Reshaping a minibinder against ribosomal protein uL5

The surface that this binder covers on large ribosomal subunit protein uL5 is a stretch of β-sheet bordered by loops and short helical segments. Glycines leave parts of the sheet shallow, with aliphatic and polar side chains beside them, while the rim carries charged groups, a phenylalanine and a tyrosine. The binder, a helical protein of 79 residues, meets this surface mainly through its fourth and fifth helices. Every structure and every judgment of binding here comes from computation rather than experiment.

Target sequence: MSQQLQVQHDMKKISVDKVVINIGVGKSGEPIEKAKKALLELTGQQPAVRGAKKTVRDFGIHKGEPIGVVVTLRRDPAIEFLKRVIAAKKNVLKSSSFDNYGNISLGIHEHIDIPGTKYNPEIGIFGMDVNIVLSRPGYRIARKSRKSAKIGKAHRINKDDAVAFFRQEYGVEVE

Starting binder sequence: GDDEFEEYFERRGGGALFRRRKRKFERKAREAREKKGMSFEEIASEEDFREFLIFLLMNYDEDDVIRFFRSLRRRWRRR

Structure prediction before any mutation:
Amino acid sequence: MSQQLQVQHDMKKISVDKVVINIGVGKSGEPIEKAKKALLELTGQQPAVRGAKKTVRDFGIHKGEPIGVVVTLRRDPAIEFLKRVIAAKKNVLKSSSFDNYGNISLGIHEHIDIPGTKYNPEIGIFGMDVNIVLSRPGYRIARKSRKSAKIGKAHRINKDDAVAFFRQEYGVEVE
Amino acid sequence: GDDEFEEYFERRGGGALFRRRKRKFERKAREAREKKGMSFEEIASEEDFREFLIFLLMNYDEDDVIRFFRSLRRRWRRR
Repeated sequence: MSQQLQVQHDMKKISVDKVVINIGVGKSGEPIEKAKKALLELTGQQPAVRGAKKTVRDFGIHKGEPIGVVVTLRRDPAIEFLKRVIAAKKNVLKSSSFDNYGNISLGIHEHIDIPGTKYNPEIGIFGMDVNIVLSRPGYRIARKSRKSAKIGKAHRINKDDAVAFFRQEYGVEVE
Repeated sequence: GDDEFEEYFERRGGGALFRRRKRKFERKAREAREKKGMSFEEIASEEDFREFLIFLLMNYDEDDVIRFFRSLRRRWRRR
């Protein structure tokens, strides 16, 4: 009884857990290296190359082949980059970009639209996917605990919660 | 069918992007079939198909992506 009461009061505040940025490339060599440079210049953090885990001959994918590049930002760098992405979207997000699990997914067609980005002709222009993951205090504990109270569906971040968070914290309009 | 995979991918995040990219791919594939007379195998070899595949591999679990594409191929052959 008492343990459930303790958890409920501290677990209302929504925050940004991480921002994951990826560029799909599908080619090794110069294209993947250009994508790495683009993400490094954009985020200030060295990206990881994601390779294929299996050979899928029907689709032209070979085990170990570079698929694309990814950066995961947390804490202050995640917030700073998120603000730049919101500015690139002119402070307007679509409600369809929000899911019922605390995730927001945005496509950036040209990375140079992000404020603070300089066009580099040797790198070129890239599209990218930006995935924002929201969390509440205690999400991590609930997933791993062997005998604690479970965080019920009422503590799950639904779409309305995420939209309200973005409106309040970043002043975005959601259509 | 598609509902199973759409629900799965929406739960994993990026569901809005998945729907938009799948719709784009399906529109282009339909146009290729209707206007150019291309078979499913010919459409599957196109760059738009590869772009959709790369998008999924970057955003979702590889085994689930492979299962999805094999399911999609089966459904397209029945049409």

Each mutant carries one substitution in the template, the best design so far, which at first is the starting binder.

The first mutant changes Tyr60 to Asp in a binder loop, where the tyrosine has no steady contact with the target. Per the model, binding moves downward, and the template stays as it is. The aspartate only grazes target Arg50, but the binder shifts, gaining contacts with target Asp58 and Phe59 and losing packing on Ser97, Tyr101 and Ser105. The tyrosine may help to maintain the binder's own shape.

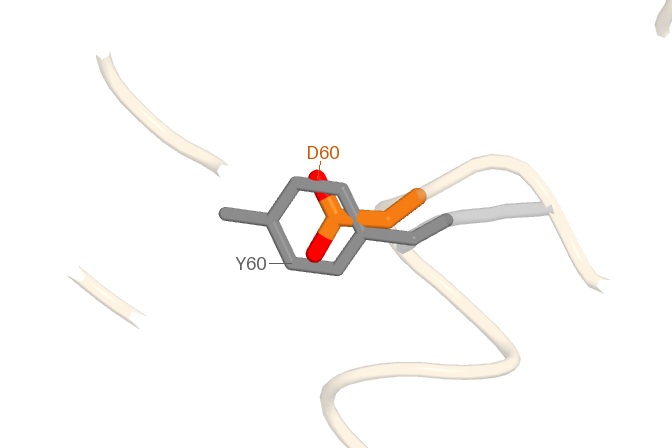
Binder Tyr60 to Asp, with the old side chain gray and the new one orange; target residues, blue in close-ups, are too distant to appear here. The close-ups each come from a single predicted structure, whose polar contacts are dashed; the discussion ignores those that don't recur across predictions.

Phe69 to Leu, in binder helix 5, replaces a ring that rests against target Phe59. Given this substitution, the model expects improved binding, and the mutant becomes the template. Leucine lies against the same phenylalanine, so the contact does not need a second aromatic ring. A smaller hydrophobic group may simply fit there more comfortably.

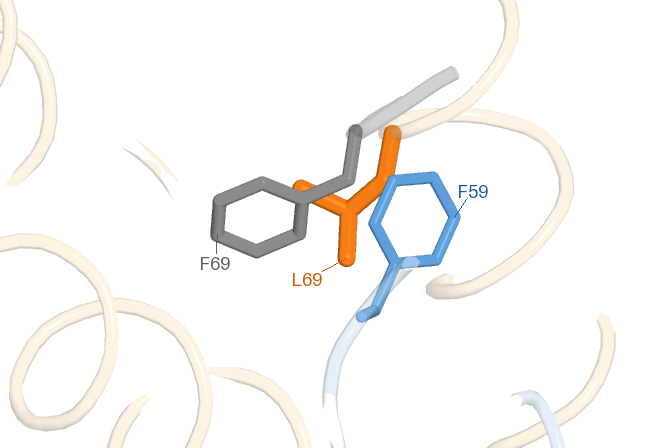
Binder Phe69 to Leu, beside target Phe59.

In binder helix 1, Arg11 to Lys alters a side chain that lies along target Tyr101. Predicted affinity is essentially unchanged, so the template keeps arginine. Lysine also leans on the tyrosine, probably because both residues offer the ring a long aliphatic stem with a positive tip.

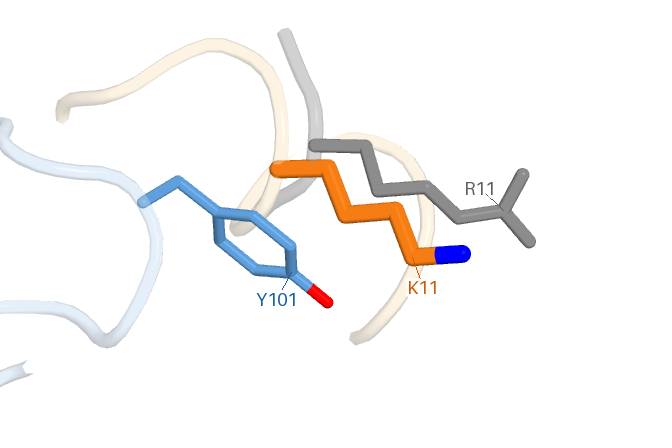
Binder Arg11 to Lys, beside target Tyr101.

Gly14 to Asn adds a side chain to a binder loop residue that, in the template, only brushes target Ser105 and Asn131. Modeling suggests that the binder retains about the same affinity, and glycine stays. The asparagine makes hydrogen bonds to both target residues, but binder Asn59 loses its own bond to Asn131. The gain and the loss may offset each other.

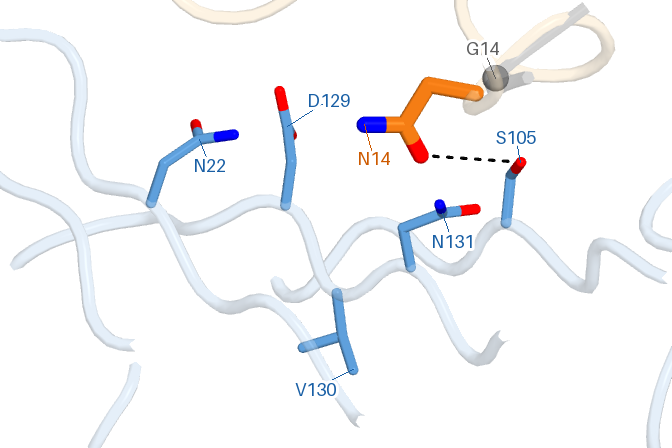
Binder Gly14 to Asn, with target residues including Ser105, Asp129 and Asn131.

Ala16 to Ser puts a hydroxyl on a methyl group in binder helix 2 that touches target Ser97. In the model, binding moves neither up nor down, and the substitution is set aside. Serine contacts target Ser96 instead and forms a hydrogen bond to its backbone. Such a bond replaces bonds to water, which may explain why it brings no net benefit.

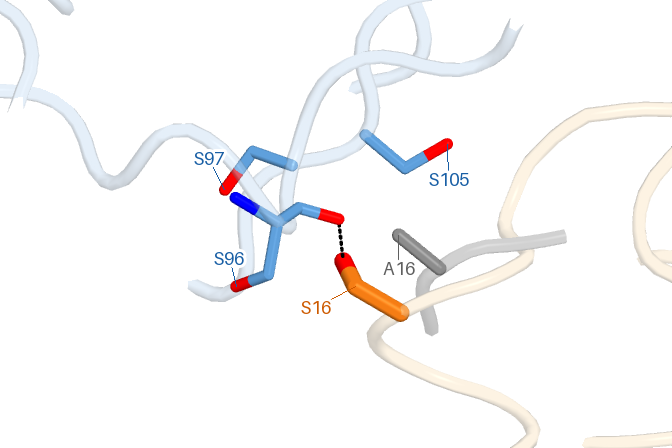
Binder Ala16 to Ser, with target Ser96, Ser97 and Ser105.

Arg73 to Lys, in binder helix 5, changes the positive partner in a salt bridge with target Asp58. The model expects largely unaltered binding, and arginine remains. Lysine forms the same bridge, suggesting that either basic group can serve this aspartate.

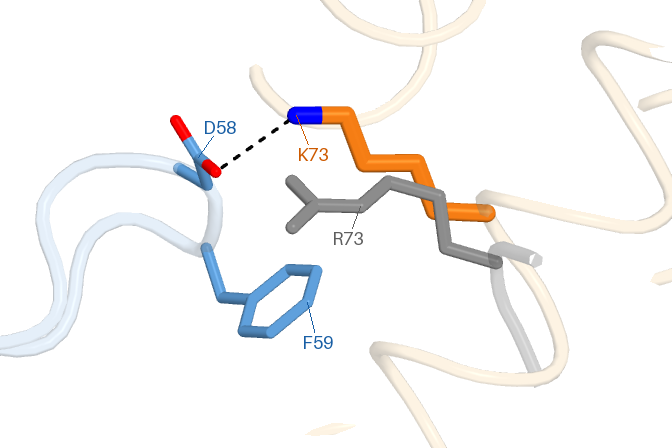
Binder Arg73 to Lys, with target Asp58 and Phe59.

The next substitution is Leu57 to Lys in binder helix 4. The leucine sits against target Ile61 and Ile67 and makes a backbone hydrogen bond to target Arg50. Computed affinity is reduced, so leucine is kept. Lysine still reaches both isoleucines, but the backbone bond disappears. Binder Phe49 also loses contact with target Phe59, and binder Arg50 loses its bond to the backbone of target Gly26. A likely cause is that the isoleucines offer a charge nothing in place of water, unsettling this part of the helix.

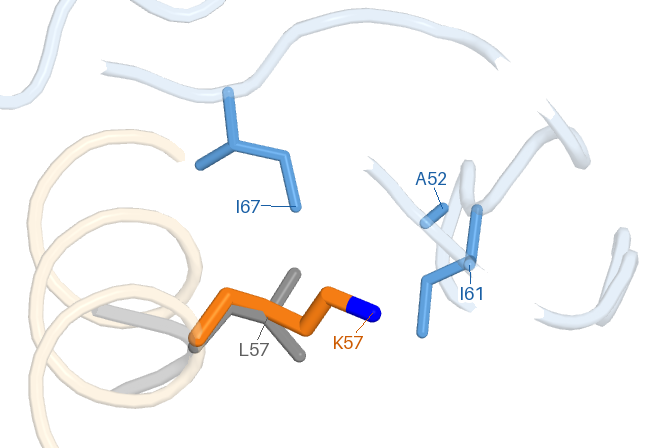
Binder Leu57 to Lys, with target Ala52, Ile61 and Ile67.

Asn59 to Gln lengthens an amide side chain in binder helix 4 that forms hydrogen bonds with target Asn22, Asp129 and Asn131. Modeling suggests a gain in affinity, and this mutant, which also carries Leu69, is the new template. Glutamine keeps only the bond to Asn131, while binder Arg73 comes to rest on target Phe59. The extra methylene may let the helices settle more favorably, although the contacts do not establish this. A tally of hydrogen bonds would be a poor guide here.

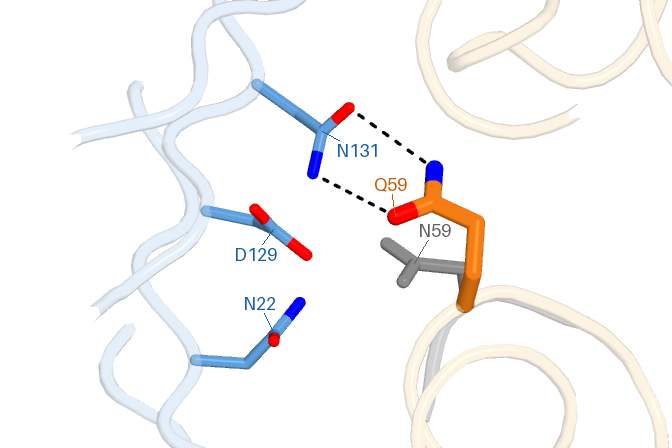
Binder Asn59 to Gln, with target Asn22, Asp129 and Asn131.

Arg75 to Lys falls at a position in binder helix 5 with no lasting target contact. Per the model, binding holds about level with the template, which is retained. Lysine does not engage the target either, and preserving the charge presumably leaves the helix much as it is.

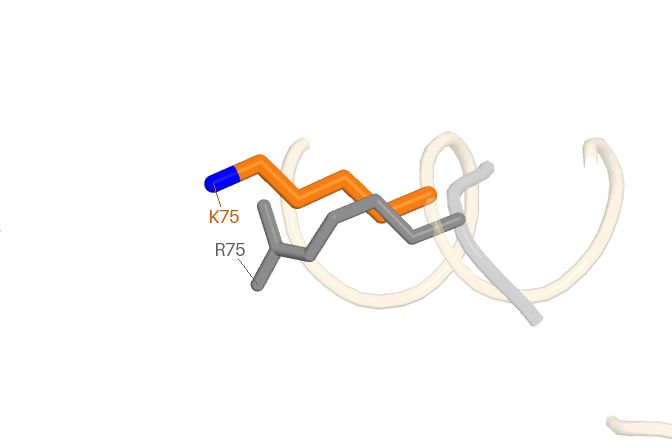
Binder Arg75 to Lys, with no target residue near enough to draw.

Arg12 to Lys makes the same exchange in binder helix 1, where the arginine lightly touches target Asn103. Given this change, the model expects much the same binding, and arginine stays. Lysine has no steady partner on the target, so the lost contact probably contributes little.

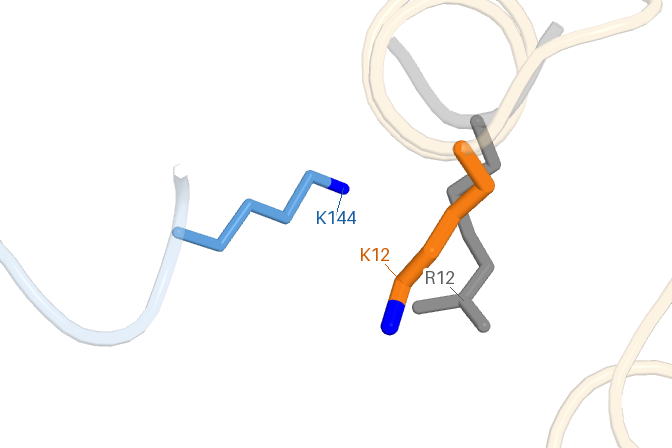
Binder Arg12 to Lys, with target Lys144.

Ile54 to Val shortens a side chain in binder helix 4 that covers target Gly24, Gly26 and Ile67. Predicted affinity is about the same, and the template keeps isoleucine. Valine retains only the contact with Gly24. A branched hydrophobic group over the backbone exposed at this glycine may be all that the position needs.

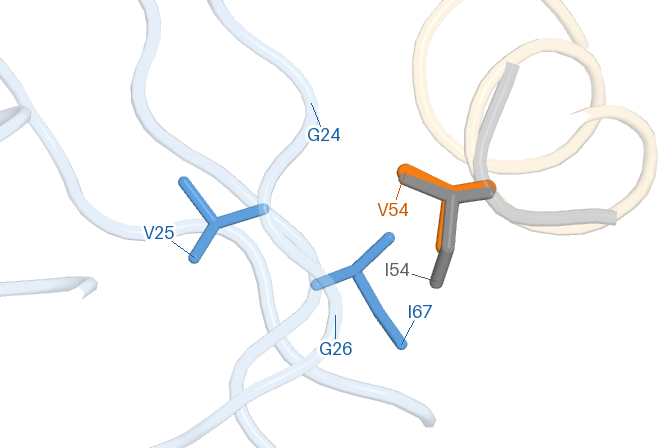
Binder Ile54 to Val, with target Gly24, Val25, Gly26 and Ile67.

Asp48 to Phe, also in binder helix 4, exchanges an acid that has no steady target contact for an aromatic ring. Modeling indicates that the binder gains affinity, and Phe48 joins Gln59 and Leu69 in the template. The ring makes no steady contact either. Elsewhere, binder Glu7 gains a hydrogen bond to target Tyr101, and binder Ala16 settles against target Ser97. The effect seems indirect, perhaps arising from the binder's internal packing or charge, and the local contacts do not explain it.

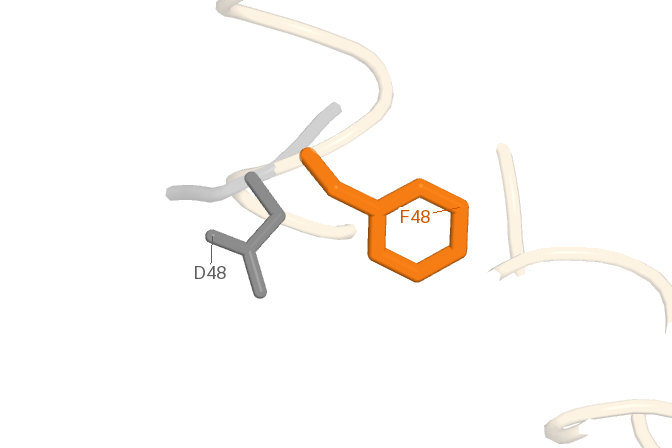
Binder Asp48 to Phe, with no target residue close enough to show.

Met58 to Phe changes a residue in binder helix 4 that nestles among target Asn22, Arg50, Ile67, Gly68 and Val69, with a backbone hydrogen bond to that arginine. Per the model, binding moves sharply downward, and methionine is kept. Phenylalanine preserves all these contacts and adds target Ile23 and Val70, so lost contacts cannot account for the result. More likely, the broad, rigid ring is too bulky for a shallow site to which methionine can adapt.

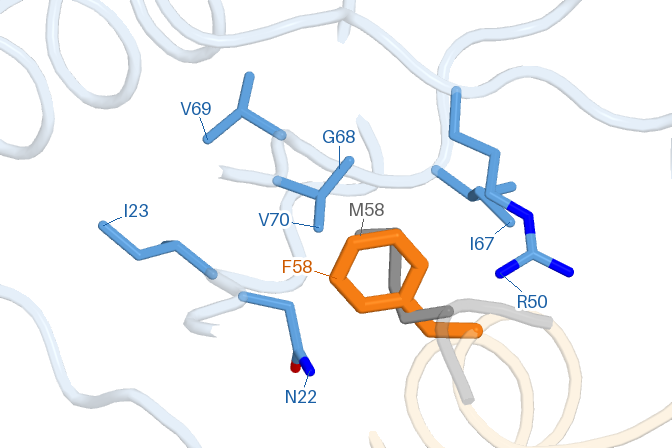
Binder Met58 to Phe, with target residues including Asn22, Arg50, Ile67 and Gly68.

Glu7 to Leu, in binder helix 1, removes the carboxylate that forms a hydrogen bond with target Tyr101. The model expects essentially unaltered binding, and glutamate remains. Leucine makes no steady contact with the target. Binder Glu10 leaves target Tyr101 and the like-charged Asp99, and binder Ala16 leaves target Ser97. Either these peripheral contacts are worth little, or relief of the repulsion balances their loss.

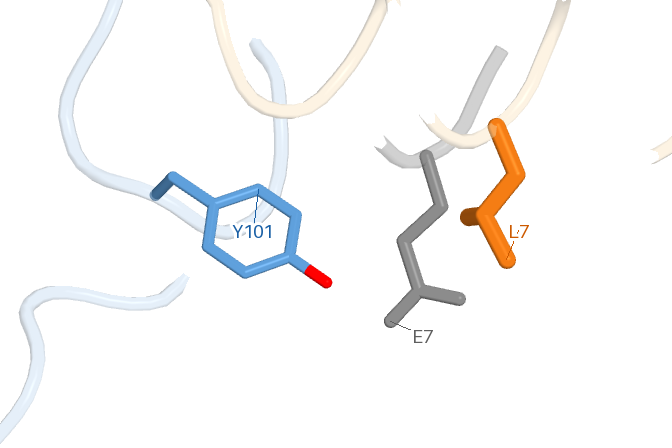
Binder Glu7 to Leu, beside target Tyr101.

Arg70 to Met takes the charge from a side chain in binder helix 5 that leans on target Phe59. Computed affinity is practically unchanged, and the substitution is not carried forward. Methionine touches the same ring, which suggests that arginine contributes mainly nonpolar surface there. The contacts of binder Glu7 with target Tyr101 and of binder Ala16 with target Ser97 again disappear, casting doubt on them as the source of the gain from Phe48.

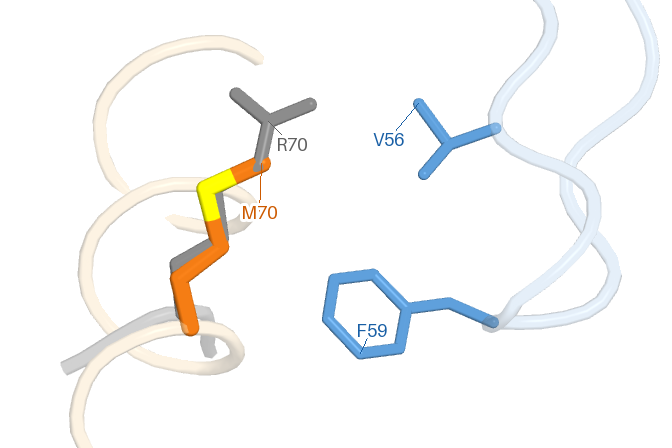
Binder Arg70 to Met, with target Val56 and Phe59.

Met58 to Ile returns to the binder methionine that lies among target Asn22, Arg50, Ile67, Gly68 and Val69. Modeling suggests that affinity is retained at about the same level, and the template keeps methionine. Isoleucine trades target Val69 for Val70 and preserves the other contacts, including the backbone bond, while binder Gln59 gains a hydrogen bond to target Asn22. Isoleucine is close to methionine in volume, which supports the inference that the site accepts branching but not the bulk of phenylalanine.

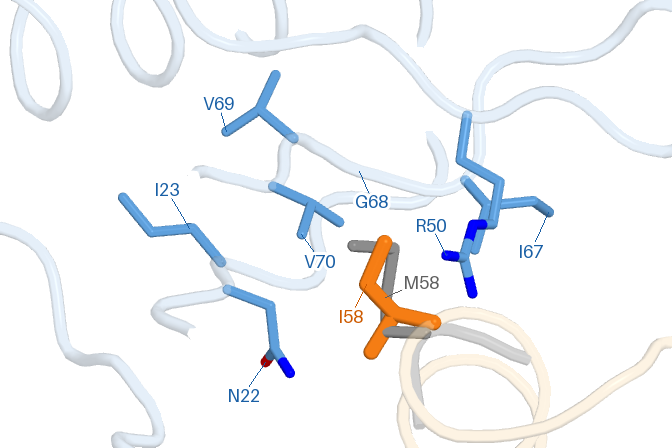
Binder Met58 to Ile, with target residues including Asn22, Arg50, Val69 and Val70.

The best design overall combines Phe69 to Leu, Asn59 to Gln and Asp48 to Phe. It is predicted to bind far better than the starting binder, and its interface is modeled with confidence.

Final binder sequence: GDDEFEEYFERRGGGALFRRRKRKFERKAREAREKKGMSFEEIASEEFFREFLIFLLMQYDEDDVIRFLRSLRRRWRRR

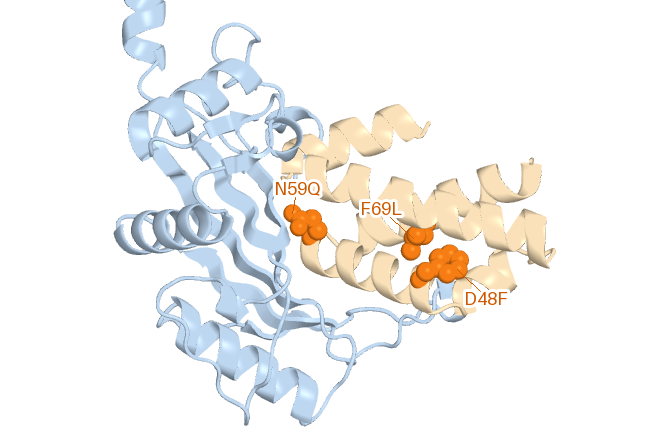
The final complex, with the target pale blue, the binder pale orange and the side chains that differ from the start as orange spheres.

Against this target, the predictions favor a helix that presents medium-sized hydrophobic side chains to the sheet and its adjoining loops. Binder position 58 suits methionine or isoleucine over target Gly68, position 57 suits leucine against target Ile61 and Ile67, and position 54 takes isoleucine or valine over target Gly24. Beside this core, glutamine is preferred to asparagine at binder position 59, facing target Asn131. On the neighboring helix, leucine is preferred to phenylalanine at position 69, against target Phe59, while arginine or lysine at position 73 pairs with target Asp58.

The predictions disfavor lysine at binder position 57, aspartate in place of binder Tyr60 and, most strongly, phenylalanine at binder position 58. They give little reward for extra hydrogen bonds at the edge of the interface. They do respond to residues with no steady target contact, favoring an aromatic side chain over aspartate at both binder positions 48 and 60, perhaps because these residues support the helices that meet the target.